Designing a minibinder against a DUF4789 domain-containing protein

The target is a DUF4789 domain-containing protein from Ditrysia, possibly just one domain of it.

Target sequence: MANKQNRQPVYIPSICPENELLYPGDQADDWICDCRPGHLYHPTTDKCWPAYREGPCGSGQYIVLPDNSSVPVCVRNPCLVEGFVVWNGKCEVLGNSCGEKFPISLLSIDAVTLKVACVRLDEVESRFSLNVQSTCLAGSKRNIKSKC

Starting binder sequence: QKYKLFFIEKTREIISEVLFGPASRRERELLQLILKGLWLLKKKKFSEDEKEKEELAKEVEEIREEIKNSGFKEFLEAFEESMKEIQ

Predicted starting complex, target first:
């Protein structure tokens, strides 16, 4: 039986490529590189890129995961400016605060849905403890390469 | 929008590193301290209770000392510059 729930993702520069973490695999001593939270595997470049950023796309575009798809695409950024996303009908900078209450929430990318969300910062750490490899998350390298 | 935080460029860079980059556990903890400190300072700015202001100022100073003692100079600089913008 895999001991996935007691192991945490780690970053070790010499083992995983840029924008990837080393996640627990299916066996107790198995580890697998895959995209870090909020990142999407782009097959053409064979790299992980942060969602809603230009990444491998052209100017004025950003990489996203469409609904009902496991493969990301480049689409026009309605804000046209790198680092901006539409939030509540307005263009806002990713990383801006998005609330007036403590704990502070930041405009970021939900690690599960891979959509723009207002995420409490204290919840970011709990997202790192999720074993996205075991869930075969859409947009992950493992999912796109059919290794689930 | 009295307590909404607006971040200077240096703080935005740190936030981006935590959200999208290879930040260590300690760096994530320090960002949480920065944000708490700035929130408390903004709360102090709009308080009408002098006893509350004094307590908040003490909490902010304790946070500054923890960031300073971490040895992460970039984080301390971002925090101190951000405090100036709020005051």
């Amino acid at each position: 039986m895999a001991n996935k729930q007691n192991r945490q993702p780690v970053y070790i520069p010499s083992i995983c490529p840029e924008n990837e973490l080393l996640y627990p695999g299916d066996q107790a001593d198995d580890w697998i590189c895959d995209c870090r939270p909020g990142h999407l595997y782009h097959p053409t470049t064979d790299k992980c890129w942060p969602a809603y950023r230009e990444g491998p796309c052209g100017s004025g575009q950003y990489i996203v995961l469409p609904d009902n798809s496991s493969v990301p695409v480049c689409v026009r950024n309605p804000c046209l400016v790198e680092g901006f996303v539409v939030w509540n009908g307005k263009c806002e900078v990713l990383g801006n605060s998005c609330g007036e209450k403590f704990p502070i929430s930041l405009l970021s990318i939900d690690a599960v849905t891979l959509k723009v969300a207002c995420v409490r910062l204290d919840e970011v750490e709990s997202r790192f403890s999720l074993n996205v490899q075991s869930t075969c998350l859409a947009g992950s390298k493992r999912n796109i390469k059919s290794k689930c | 929008q009295k307590y909404k935080l607006f971040f200077i460029e240096k703080t935005r860079e740190i936030i981006s590193e935590v959200l999208f980059g290879p930040a260590s556990r300690r760096e994530r903890e320090l960002l949480q301290l920065i944000l708490k400190g700035l929130w408390l300072l903004k709360k102090k700015k709009f308080s009408e209770d002098e006893k509350e202001k004094e307590e908040l100022a003490k909490e902010v100073e304790e946070i500054r000392e923890e960031i300073k003692n971490s040895g992460f100079k970039e984080f301390l600089e971002a925090f101190e510059e951000s405090m100036k913008e709020i005051q």

All structures and binding effects described here are computed, and none is measured.

Trial 1. K4Y and L5T enter the starting binder, the first parent sequence, and predicted affinity decreases sharply. In the binder's N-terminal loop, Lys4 only grazes the target, whereas Leu5 makes a backbone hydrogen bond to target Ser97 and rests against target Ile104. The variant has no reliable pose, but short, polar threonine probably covers Ile104 less well than leucine. Neither mutation is kept.

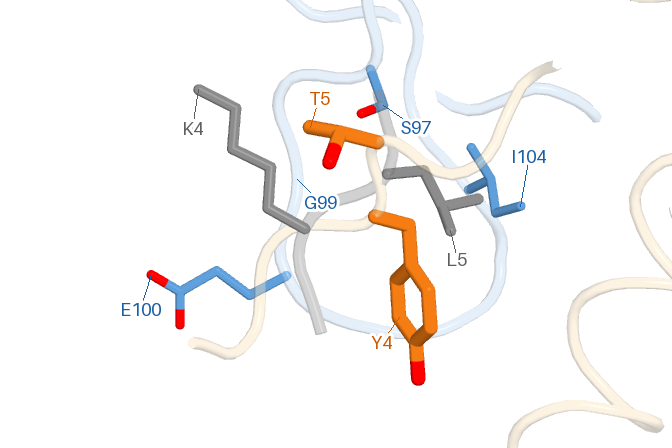
K4Y and L5T beside target Ser97, Gly99, Glu100 and Ile104, with old side chains gray, new ones orange and target residues blue. The close-ups each come from a single predicted structure, whose polar contacts are dashed; the discussion ignores those that don't recur across predictions.

Trial 2. With F7W, F20A, R28W and K36Y, predicted affinity decreases greatly. Binder Phe7 lies against target Asn96, Ser97 and Leu106, while binder Phe20, Arg28 and Lys36 meet target Leu94, Phe128 and Phe102, respectively. The new contacts are uncertain. Losing the ring at position 20 could leave a gap, and the larger rings elsewhere could crowd the interface. The parent sequence stays.

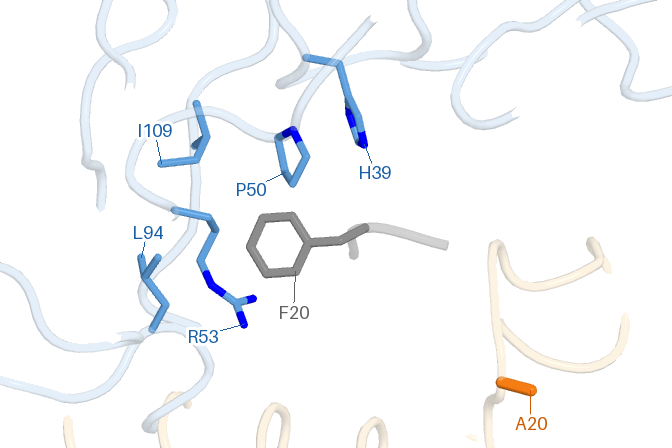
F20A overlaid on the parent pose, near target His39, Leu94 and Ile109.

Trial 3. The mutations K2R, K4E, R12Q and L19V decrease predicted affinity. The two binder lysines hardly reach the target, but in helix 1, Arg12 hydrogen-bonds to target Asn96 and Leu19 touches target Ser108 and Val124. Glutamine and valine are shorter and may fall short of these partners, although no dependable model shows this. The set is dropped.

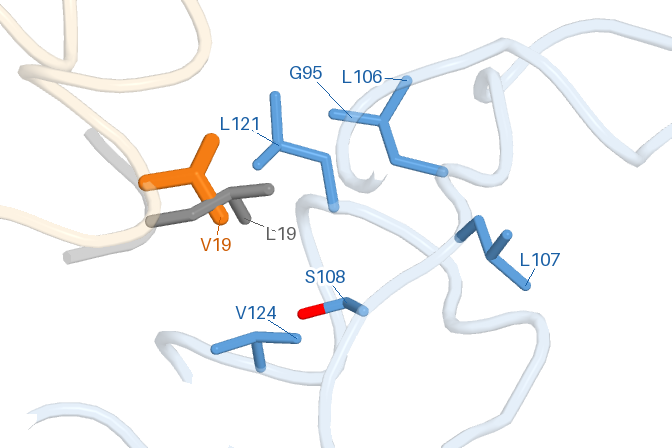
L19V among target Leu106, Ser108, Leu121 and Val124.

Trial 4. I15L is paired with Q32L, and predicted affinity decreases. Binder Ile15 sits against target Gly95, and binder Gln32, in helix 2, against target Leu121. Glycine has no side chain, so packing over it may be sensitive to where its partner branches. Neither leucine can be placed with confidence, and the old contacts do not clearly explain the loss. Both mutations are discarded.

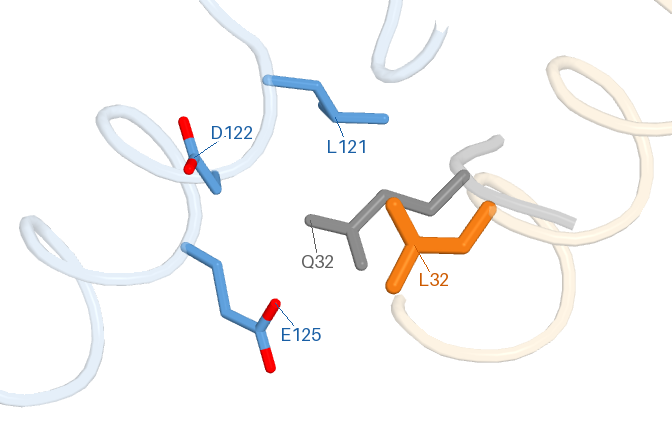
Q32L beside target Leu121, Asp122 and Glu125.

Trial 5. I15R and K36M bring a large decrease in predicted affinity. Arginine puts a long, charged group where binder Ile15 fits against target Gly95. Methionine keeps a flexible chain where binder Lys36 meets target Phe102, but removes the charge, which can interact favorably with an aromatic ring. Either change could be costly, and the bound arrangement is unresolved. The parent sequence is unchanged.

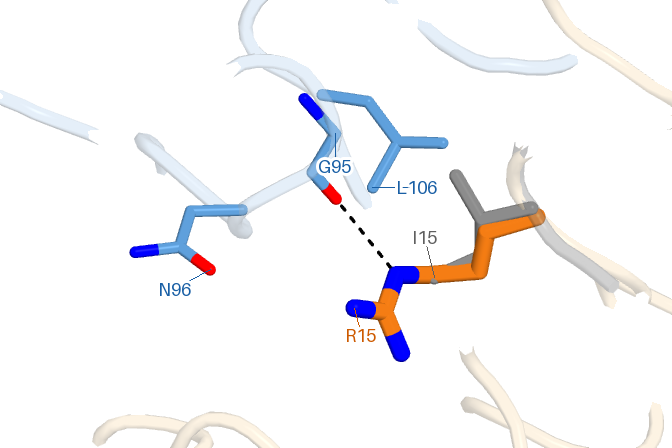
I15R near target Gly95, Asn96 and Leu106.

Trial 6. After K2R and L35Y, predicted affinity decreases. Binder Lys2 merely brushes target Glu100, but binder Leu35 sits in a hydrophobic patch formed by target Ile104, Leu106 and Leu121. Tyrosine's rigid ring and hydroxyl may fit poorly among these aliphatic groups, though there is no trustworthy pose to check. The pair is not retained.

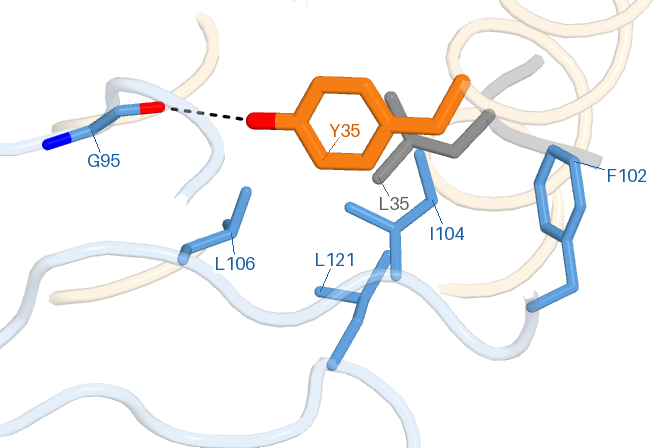
L35Y with target Phe102, Ile104, Leu106 and Leu121.

Trial 7. With Q1N, F6N, R28K and S82D, predicted affinity increases greatly. Binder Phe6 has no stable target contact, whereas its replacement, Asn6, hydrogen-bonds to target Asn96. Binder Lys28 forms a salt bridge with target Glu125, in place of the arginine's packing against target Phe128. Binder Asn1 rests on target Glu100, to which Gln1 makes a backbone hydrogen bond, and position 82 has no steady partner before or after. The pose also shifts. Binder Lys4 gains a salt bridge with target Glu92, binder Leu5 a main-chain to main-chain hydrogen bond with target Ser97, and binder Phe7 a backbone hydrogen bond to target Asn96. In exchange, binder Arg12 loses its bond to Asn96, and binder Phe7 and Ile15 ease away from target Ser97 and Gly95, respectively. Better polar pairing plausibly explains the gain, but no single mutation can be credited. This variant becomes the parent sequence.

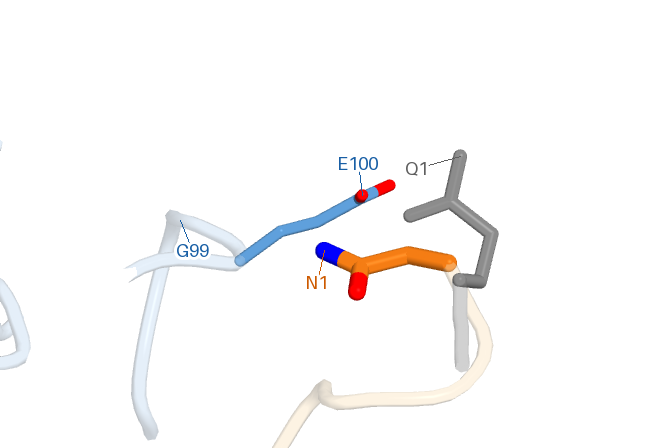
Q1N beside target Gly99 and Glu100.

Trial 8. L5G and K36Y decrease predicted affinity steeply. Glycine could in principle keep the backbone bonds from binder Leu5 to target Ser97, but it cannot cover target Ile104 and makes the loop more flexible. Tyrosine replaces the binder lysine lying against target Phe102, again alongside another change, so its own effect is unknown. The variant does not settle into a clear pose and is set aside.

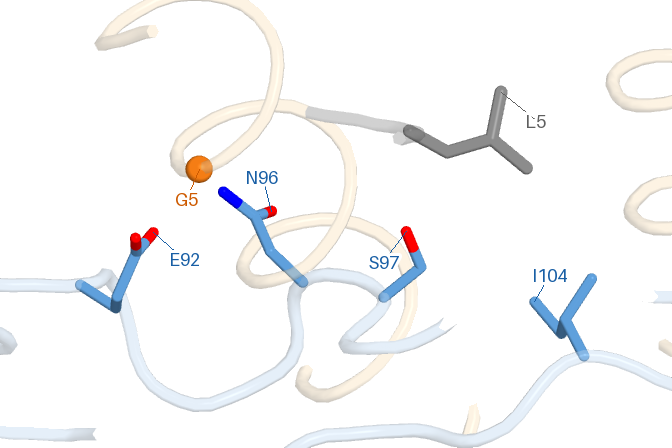
L5G overlaid on the parent pose, near target Glu92, Asn96, Ser97 and Ile104.

Trial 9. Y3F, L5M, I15V and Q32T are combined, and predicted affinity decreases strongly. In this parent sequence, Tyr3, Ile15 and Gln32 make only glancing contact with the target. That suggests a role for binder position 5, where flexible methionine may fit target Ile104 less snugly than branched leucine. Valine and threonine also favor helices less than many residues do. Without reliable new contacts these remain guesses, and the mutations are dropped.

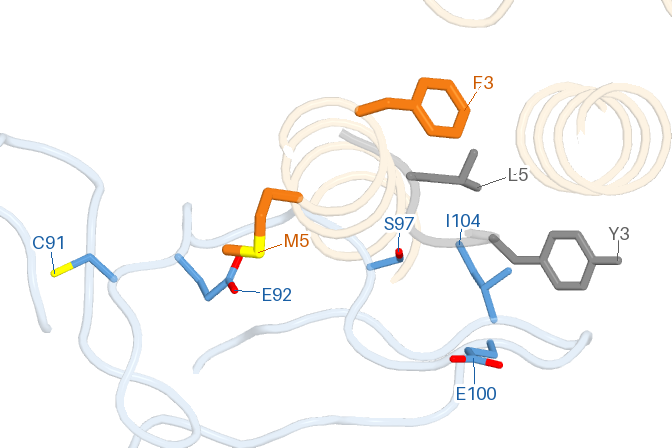
L5M and Y3F superimposed on the parent pose, with target Glu92, Ser97, Glu100 and Ile104.

Trial 10. F7L, R12A, K28R and L35H produce a large decrease in predicted affinity. Binder Phe7 covers target Gly95, Asn96 and Leu106, and binder Arg12 lies along target Val93 and Gly95, so smaller residues probably give up packing. Histidine adds polarity where binder Leu35 meets target Ile104 and Leu121. Arginine keeps the charge that binder Lys28 offers target Glu125 but changes its geometry. The resulting pose is uncertain, and the parent sequence stands.

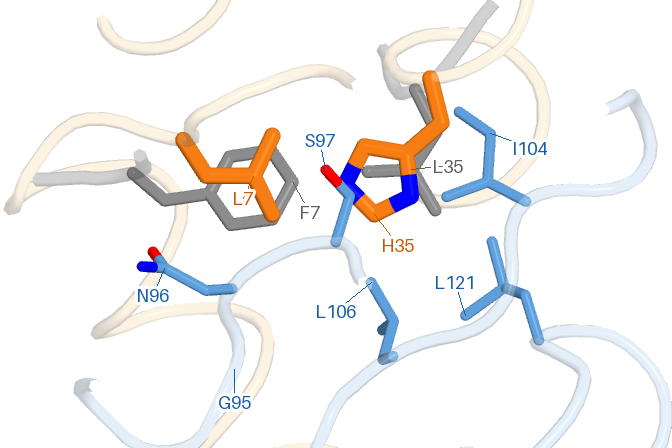
L35H and F7L near target Gly95, Asn96, Ile104, Leu106 and Leu121.

Trial 11. When N6S and W39Y are introduced, predicted affinity decreases sharply. Serine may be too short to reproduce the hydrogen bond from binder Asn6 to target Asn96. Tyrosine offers less ring surface than binder Trp39, which spans target Phe102 and Ile104. Both mutations preserve the general chemistry, yet together they leave no well-defined complex, and neither is carried forward.

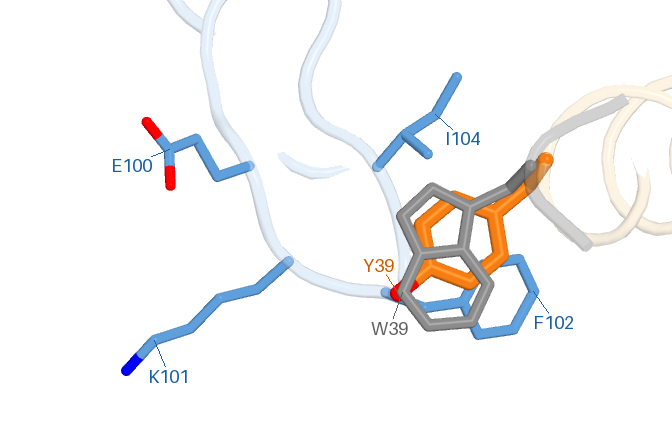
W39Y overlaid on the parent pose, beside target Glu100, Lys101, Phe102 and Ile104.

Trial 12. F72Y and F75Y increase predicted affinity. Binder position 72 lies in a loop and position 75 in helix 4, and neither holds a steady target contact with either ring. Elsewhere, binder Asn6, Ile15 and Leu31 gain packing against target Asn96, Leu106 and Leu121, respectively. Direct contacts of the tyrosines do not explain the result; their hydroxyls may subtly adjust the fold that supports the interface. Both mutations join the parent sequence.

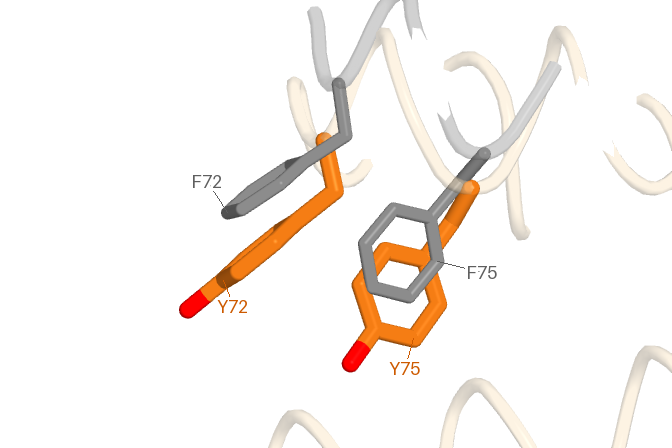
F72Y and F75Y, with no target residue near enough to be drawn.

Trial 13. With F20V, L31M, L35F and W39I, predicted affinity decreases greatly. Binder Phe20 now lies across target Pro37, Gly38, His39 and Ile109. On binder helix 2, Leu31 meets target Leu121, Leu35 meets target Ile104 and Leu106, and Trp39 meets target Phe102 and Ile104. Every replacement is nonpolar, yet no convincing pose emerges, which suggests that shape matters as well as hydrophobicity. The set is rejected.

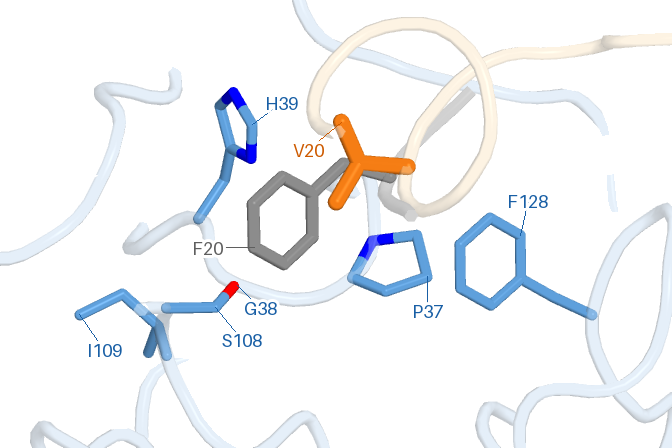
F20V superimposed on the parent pose, with target Pro37, Gly38, His39 and Ile109.

Trial 14. R12F and S24W lead to a steep decrease in predicted affinity. A rigid phenyl ring may not follow target Val93 and Gly95 as the flexible chain of binder Arg12 does. Binder Ser24, in a loop, has no lasting target contact, but tryptophan there could alter the loop's shape. Where the new rings sit is unclear, and the parent sequence is retained.

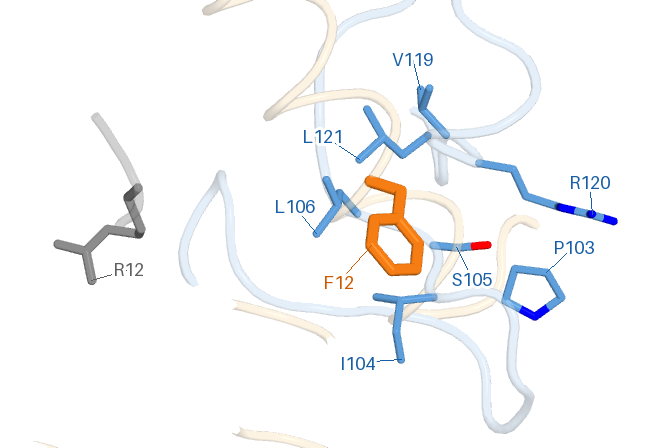
R12F overlaid on the parent pose, with target Ile104, Leu106, Val119 and Leu121.

Trial 15. R12K, F20L, P22A and K28I go in together, and predicted affinity decreases strongly. Binder Pro22 nestles against target Tyr11 and Leu21, and alanine has less surface and rigidity. Binder Lys28 now lies on target Leu121 and hydrogen-bonds to the backbone of target Val124, a bond that an isoleucine side chain cannot make. The packing of binder Arg12 and Phe20 may suffer too, but the model is too uncertain to separate these effects. None of the mutations is kept.

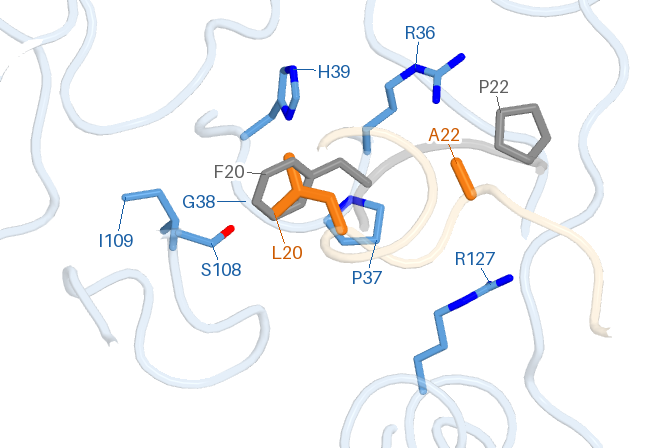
F20L and P22A near target Arg36, Pro37, Gly38, His39 and Ile109.

Trial 16. The pair F20L and L35Y decreases predicted affinity by a wide margin. Leucine lacks the flat face that binder Phe20 presents to target Pro37, Gly38 and His39, and tyrosine adds bulk and polarity where binder Leu35 meets target Ile104 and Leu106. Both readings fit the earlier variants at these positions, but neither mutation is tested alone and the new pose is unreliable. The parent sequence stays.

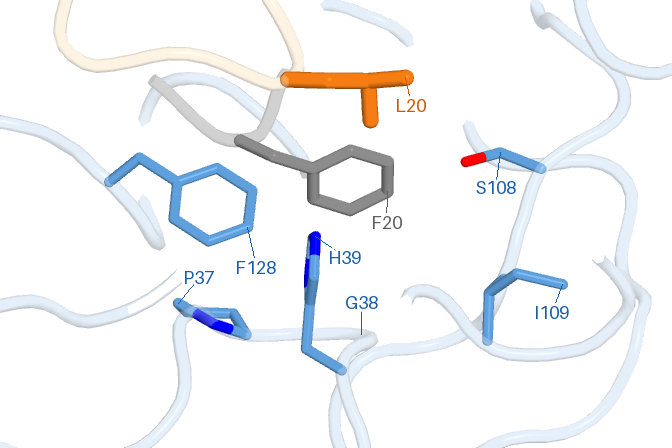
F20L beside target Pro37, Gly38, His39 and Ile109.

Trial 17. F7S with K36M gives a large decrease in predicted affinity. Serine removes the binder ring that covers target Gly95, Asn96 and Leu106, which may also loosen the backbone bond to Asn96. Methionine again removes the binder's positive charge beside target Phe102. No firm contacts can be assigned to the variant, and it is discarded.

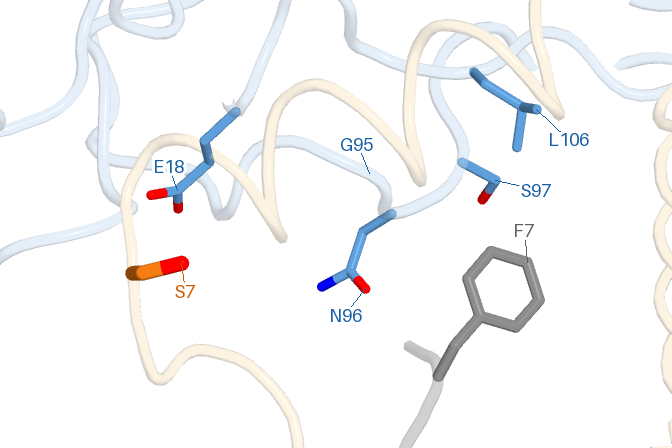
F7S superimposed on the parent pose, near target Gly95, Asn96, Ser97 and Leu106.

Trial 18. After V18I, L19F, F20E and K36E, predicted affinity decreases sharply. Binder Val18 only skims the target, while binder Leu19 rests on target Val124, where a ring may be too bulky. Glutamate at binder position 20 would bring a charge onto a largely nonpolar surface, and at position 36 it reverses the charge facing target Phe102. These are plausible costs, although the complex is poorly defined. The mutations are dropped.

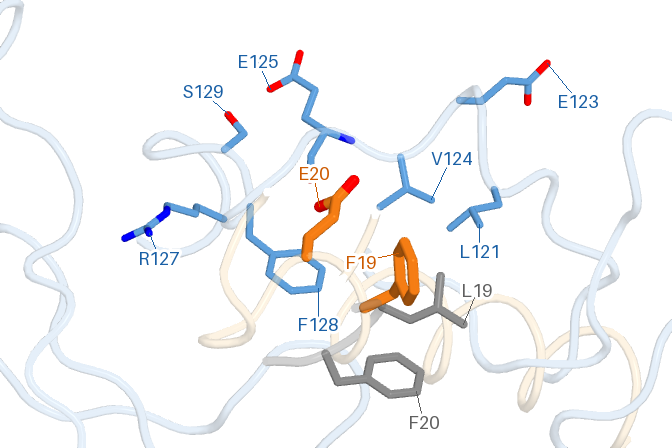
F20E and L19F overlaid on the parent pose, with target Leu121, Val124, Glu125 and Phe128.

Trial 19. F7Y, F20M, S24L and Q32H decrease predicted affinity greatly. Tyrosine adds a hydroxyl to the binder ring near target Gly95 and Leu106, and methionine replaces the flat binder ring over target Pro37 and Gly38 with a flexible chain. Binder Gln32 touches target Leu121, whereas binder Ser24 has no steady partner. The phenylalanine changes are the likeliest causes, though no clear pose supports this. The parent sequence is unchanged.

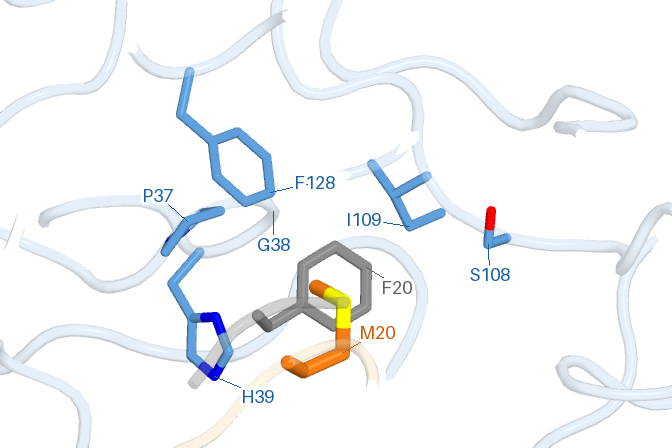
F20M near target Pro37, Gly38, His39 and Ile109.

The best design overall comes from trial 12. It carries Q1N, F6N, R28K, F72Y, F75Y and S82D, its interface is modelled with confidence, and its predicted affinity is far higher than that of the starting binder.

Final binder sequence: NKYKLNFIEKTREIISEVLFGPASRREKELLQLILKGLWLLKKKKFSEDEKEKEELAKEVEEIREEIKNSGYKEYLEAFEEDMKEIQ

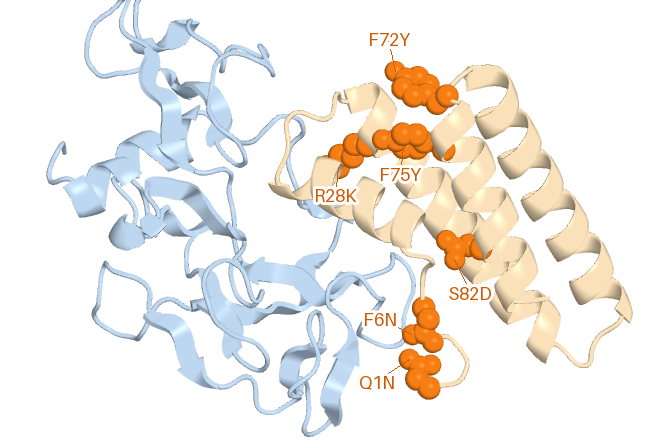
The whole final complex, with the target pale blue, the binder pale orange and side chains that differ from the start as orange spheres.

The predictions favor a binder whose N-terminal loop pairs with the target stretch from Glu92 to Glu100. Binder Lys4 supplies a positive charge for target Glu92, binder Asn6 an amide for target Asn96, and binder Asn1 a hydrogen bond to the backbone of target Gly99. Binder Leu5 and Phe7 add backbone hydrogen bonds while placing a branched aliphatic chain on target Ile104 and a plain aromatic ring over target Gly95 and Leu106.

Along binder helix 1 and the following loop, the favored residues are a flat Phe20 against target Pro37 to His39 and Ile109, aliphatic Ile15 and Leu19 against target Leu106 and Val124, and a rigid Pro22 against target Tyr11 and Leu21. Binder Arg12 lays its long chain along target Val93 and Gly95, and binder Glu17 pairs with target Arg36. On binder helix 2, Leu31, Gln32 and Leu35 cover the patch of target Leu121, Leu106 and Ile104. Binder Lys36 and the broad ring of Trp39 meet target Phe102, and binder Lys28 offers a hydrogen bond to the backbone of target Val124. Away from the interface, tyrosines at binder positions 72 and 75 are favored as a pair.

The predictions disfavor combinations that replace binder Phe7, Phe20 or Trp39, reshape Leu5, put a ring at position 35 or remove the positive charge at position 36, even when the substitution looks conservative. Because every trial changes several residues, these preferences are inferences from combinations. Both increases in predicted affinity leave the binder's hydrophobic contact residues intact and change only polar contact residues or positions with no steady target contact.